Engineer: What surface of the target does the binder cover?

Analyst: A patch of beta strands and adjoining loops on a DUF5666 domain-containing protein from a marine sediment metagenome, where charged and hydrophobic side chains mix. Nothing here is measured: the structures and outcomes all come from a prediction model.

Engineer: The target sequence is: MGAIRKSVTKSITAENVFTDLIQVDKGDTGSISVSGTFVATVTLQRRLDGANWRDIESYTAQTEKDFEVGEGSEIRLGVKTGDYTSGTVEARLGI

The starting binder, a nanobody, is: DVQLVESGGGLVQPGGSLRLSCAASGDVEDFAFSGWYRQAPGKQRELVATITHGGTIDYADSVKGRFTISRDNAKNTVYLQMNSLRPEDTAVYYCNAFYLKKDDRLKEYWGQGTLVTVSS

Analyst: Numbering runs straight along each chain, with no antibody scheme. Every mutation is in the binder, and each mutant is compared with the parent, the best design so far. At the outset, the model cannot place the nanobody on the target with confidence.

Engineer: Tell me whether L106F, in CDR3, affects binding.

Analyst: It seems to: predicted binding weakens. Phenylalanine keeps the position hydrophobic but adds a bulky, rigid ring. Neither design has a reliable pose, so contacts cannot explain the loss. The parent stays.

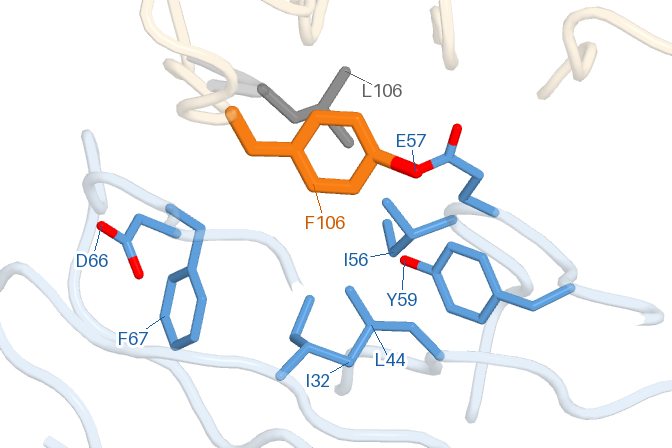
L106F near target I56, E57, D66 and F67, with the old side chain gray, the new one orange and target residues blue. Throughout, dashed lines are the polar contacts of just the one model drawn; the text counts only contacts that most of the models share.

Engineer: Does binding get worse or better with L106V?

Analyst: Worse, most likely. Valine is shorter than leucine and branches next to the backbone. The pose remains uncertain, but with both a larger and a smaller hydrophobic residue losing, leucine's shape may matter. L106 is kept.

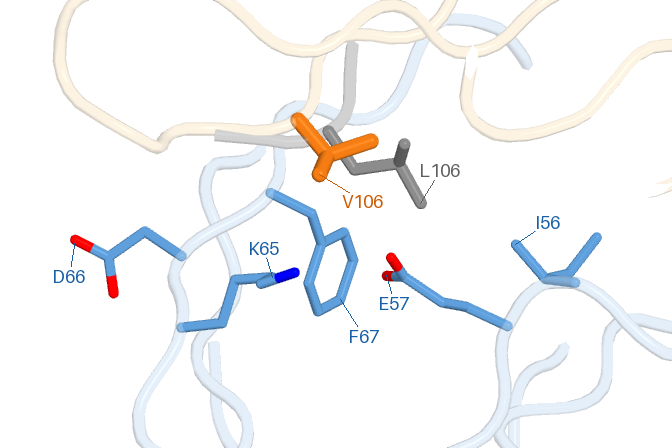
L106V with target E57, K65, D66 and F67.

Engineer: Good or bad for binding: D104W?

Analyst: Neither, by the prediction. Replacing a small acid in CDR3 with a large aromatic is a drastic chemical change, yet the binder still finds no dependable placement, and there are no contacts to interpret. D104 remains.

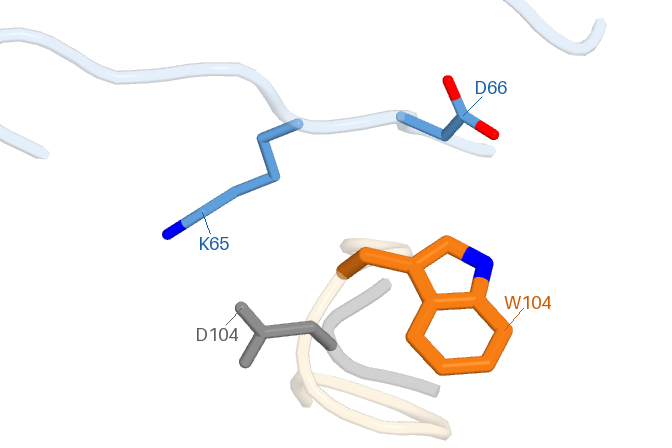
D104W beside target K65 and D66.

Engineer: Hypothetically, would E108I make this binder worse or better?

Analyst: Worse, the model says. This CDR3 position loses its charge and its side-chain hydrogen bonding. With both poses unsettled, I can't name a lost partner. The parent is unchanged.

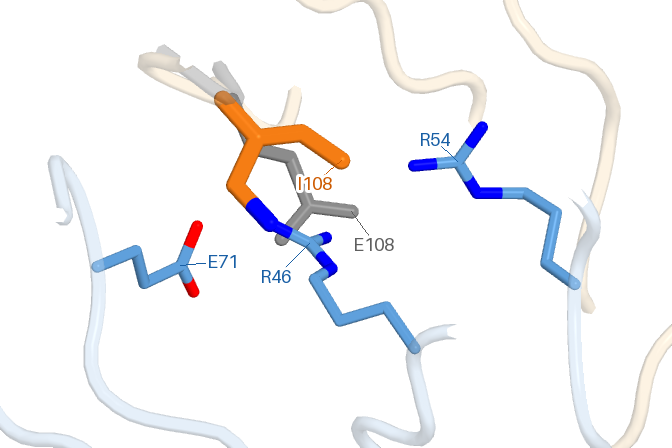
E108I in superimposed designs, with target R46, R54 and E71.

Engineer: Tell me whether S34A, in CDR1, makes a difference.

Analyst: It appears to: computed binding improves. The binder now takes a defined pose, although A34 itself has no consistent contact with the target. Removing the hydroxyl may help the nanobody's own packing or loop shape, but the contacts don't establish that. S34A becomes the parent.

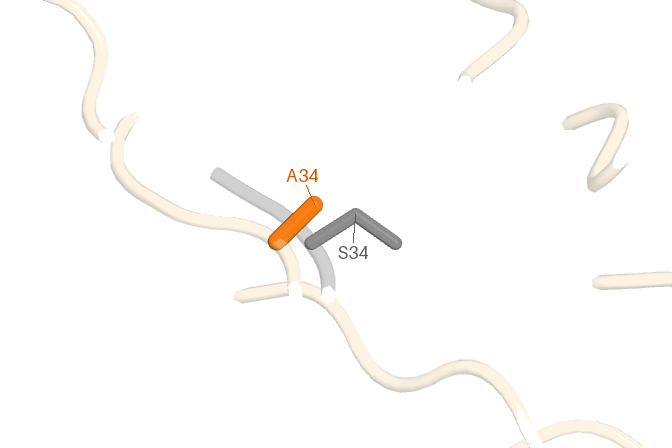
S34A, with no target residue close enough to draw.

Engineer: Is binding worse or better with L100I?

Analyst: Better, most likely. In CDR3, L100 rests against target K65, whereas I100 rests against target E57. The two side chains are equally large and hydrophobic, so the benefit presumably comes from shape, with isoleucine's earlier branch seating the loop differently. L100I is carried forward.

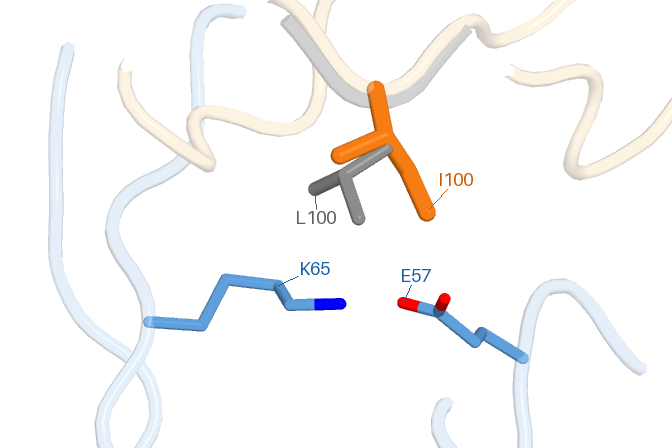
L100I with target E57 and K65.

Engineer: Good or bad: F98R?

Analyst: Very bad, as modelled. The ring of F98, in CDR3, lies against target R46 and I56, and with arginine there the binder loses its defined pose. An aromatic ring suits both a flat guanidinium group and a hydrophobic side chain. Arginine probably gives up that fit while bringing positive charge close to target R46. F98 stays.

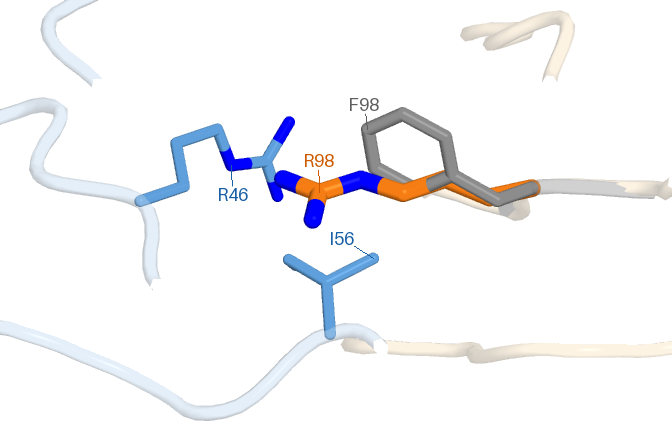
F98R in superimposed designs, with target R46 and I56.

Engineer: Would R105G make the binder worse or better?

Analyst: Better, in the prediction. R105, in CDR3, leans on target D66 and forms a salt bridge with target E68, while glycine only grazes D66. But binder K101 now pairs with target E68, and binder A32 gains contact with target E57. Glycine may free the loop to settle while another residue takes over the charge pairing. R105G joins the parent.

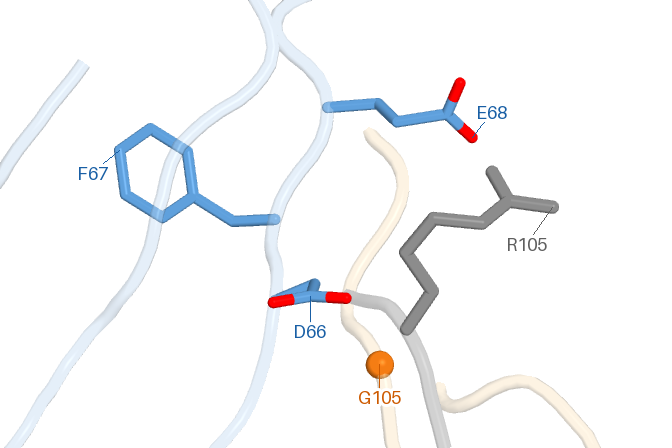
R105G with target D66, F67 and E68.

Engineer: Tell me whether the reversion A34S affects binding in this parent.

Analyst: It seems to: modelled binding weakens. Neither residue holds a contact with the target, but things shift elsewhere. Binder W110 gains contact with target G70, while binder R45 loses its salt bridge to target E71 and binder T52 leaves target D55. That suggests position 34 indirectly influences how the nanobody sits. Alanine is retained.

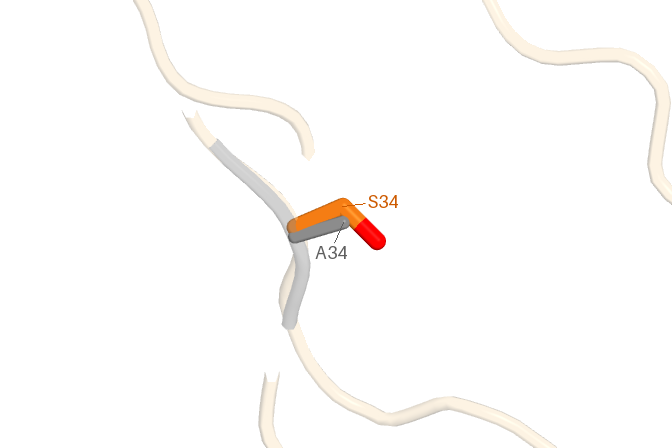
A34S, with no target residue within drawing range.

Engineer: Does F98D make binding worse or better?

Analyst: Much worse, most likely. The ring's contacts with target R46 and I56 go, and the pose becomes unreliable. Aspartate could in principle pair with an arginine, but it is short and offers isoleucine little. Since both charges fail here, the likelier requirement is a broad nonpolar surface. The parent keeps F98.

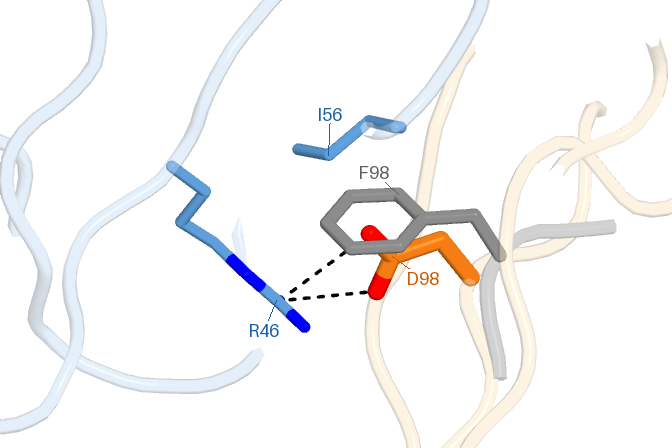
F98D with target R46 and I56.

Engineer: Good or bad for binding: L106E?

Analyst: Predicted to be very bad. L106 nestles against target E57, K65 and F67, and its backbone hydrogen-bonds to the backbone of target D66 and E68, as neighboring beta strands do. With glutamate, no trustworthy pose remains. Burying an acid beside target F67 and E57 is probably costly, and the earlier phenylalanine and valine results suggest that fit matters as well as hydrophobicity. Leucine stays.

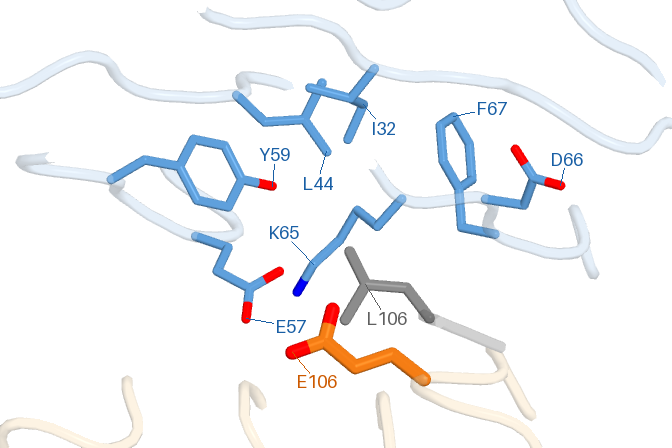
L106E among target E57, K65, D66 and F67.

Engineer: Hypothetically, would G105N make the binder worse or better?

Analyst: Worse, according to the model. Where glycine only brushes target D66, asparagine presses against it and hydrogen-bonds to its backbone. However, the salt bridge from binder K101 to target E68 disappears. Arginine and asparagine both touch the target more than glycine does and both fare worse, so backbone freedom may count for more here than local contact. G105 is kept.

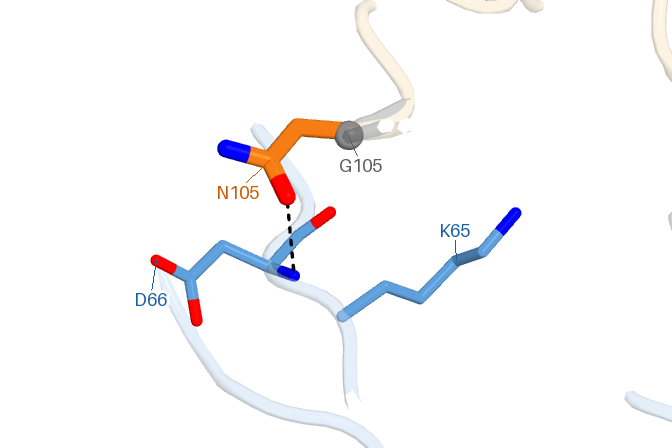
G105N beside target K65 and D66.

Engineer: Tell me whether T52S, in CDR2, changes binding.

Analyst: It seems to: binding is expected to weaken. T52 sits against target D55, and serine has no lasting contact with the target. Serine keeps the hydroxyl but lacks the methyl group, which suggests that the useful part is the nonpolar bulk. The parent stands.

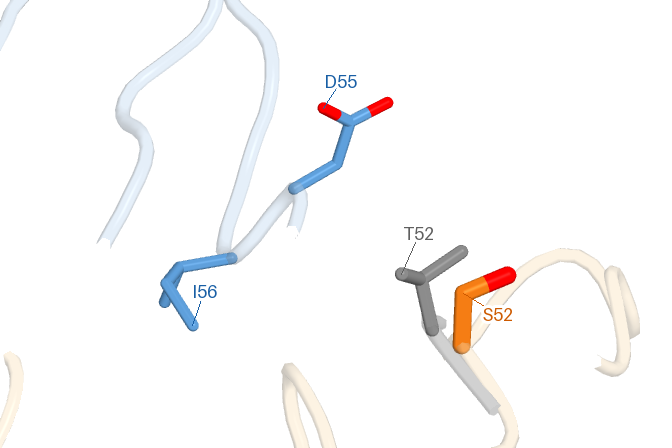
T52S with target D55 and I56.

Engineer: Is binding worse or better with I100K?

Analyst: Worse, most likely. In this parent I100 only skims target E57, and lysine does the same, forming no salt bridge despite the opposite charge. The contacts don't explain the difference, though isoleucine may support the loop's shape better than lysine or leucine does. I100 remains.

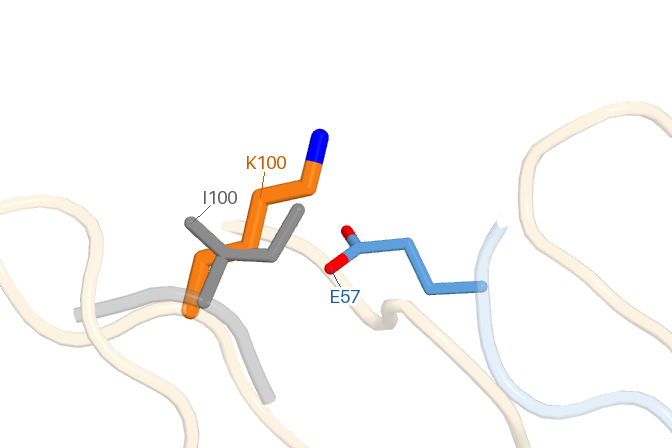
I100K near target E57.

Engineer: Good or bad: T52L?

Analyst: Good, as computed. Leucine keeps threonine's contact with target D55 and also reaches target I56, the hydrophobic residue that binder F98 lies against. From serine to threonine to leucine, more nonpolar bulk goes with better predicted binding, and the hydroxyl looks dispensable. T52L enters the parent.

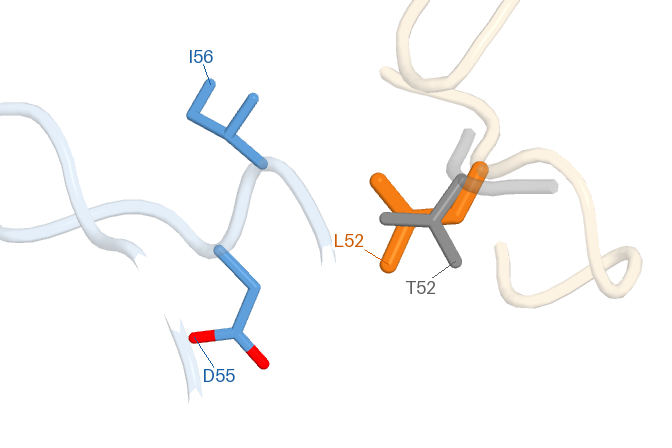
T52L with target D55 and I56.

Engineer: Would E108D make this binder worse or better?

Analyst: Far worse, the model predicts. Aspartate preserves much of what glutamate does: the salt bridge with target R46, the backbone pairing with target E68, the packing against target V69 and G70, and a hydrogen bond to the G70 backbone. It loses the hydrogen bond to the backbone of target E71. Elsewhere, binder D104 loses its backbone hydrogen bond to target K65, while binder L106 picks up contact with that lysine. The shorter acid may fail to span the site without shifting CDR3, though these modest changes only partly explain so large a drop. E108 stays.

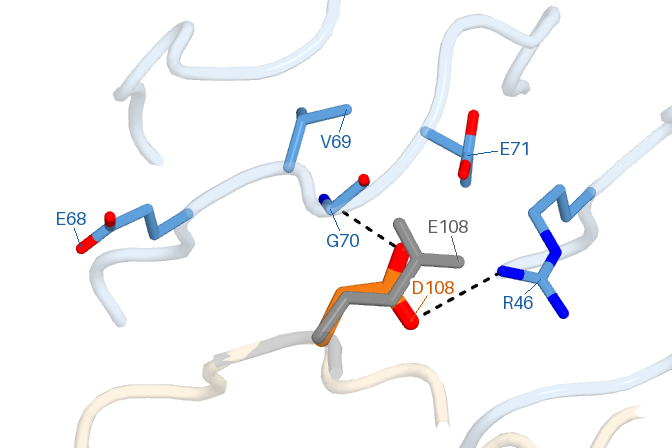
E108D with target R46, E68, V69, G70 and E71.

Engineer: Which design is best overall?

Analyst: S34A/T52L/L100I/R105G, which is predicted to bind far better than the start and has a confidently modelled interface. Its sequence is: DVQLVESGGGLVQPGGSLRLSCAASGDVEDFAFAGWYRQAPGKQRELVATILHGGTIDYADSVKGRFTISRDNAKNTVYLQMNSLRPEDTAVYYCNAFYIKKDDGLKEYWGQGTLVTVSS

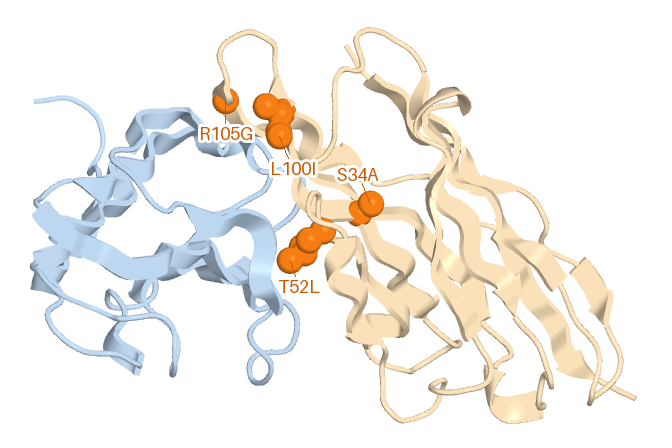
The whole final complex, with the target pale blue, the binder pale orange and the side chains that differ from the start as orange spheres.

Engineer: So what does this target want from a binder?

Analyst: The predictions favor a CDR3 that pairs with the target's strand at D66 and E68, through the backbones of binder L106 and E108. Position 106 does best with leucine, against target E57 and F67. Position 108 does best with glutamate, which pairs with target R46 and is long enough to reach the backbone at G70 and E71. Around target I56, the model prefers nonpolar surface: the ring of binder F98 and a leucine at 52, with binder F33 alongside.

Other modelled contacts surround these, though no mutant tests them. Binder Y37 and N96 hydrogen-bond to target R46, and binder Y37 and W110 lie against target L48. Salt bridges join binder R45 to target E71, binder D58 to target R54, and binder K107 to target E68.

Positions with little or no direct contact matter too: the predictions favor alanine at binder 34, isoleucine at 100 and glycine at 105, probably for their effect on the nanobody's shape. They argue against charge at 98, 100 or 106, a larger or smaller hydrophobic residue at 106, a shorter or nonpolar residue at 108, serine at 34 or 52, and added bulk at 105 even when it makes a new contact.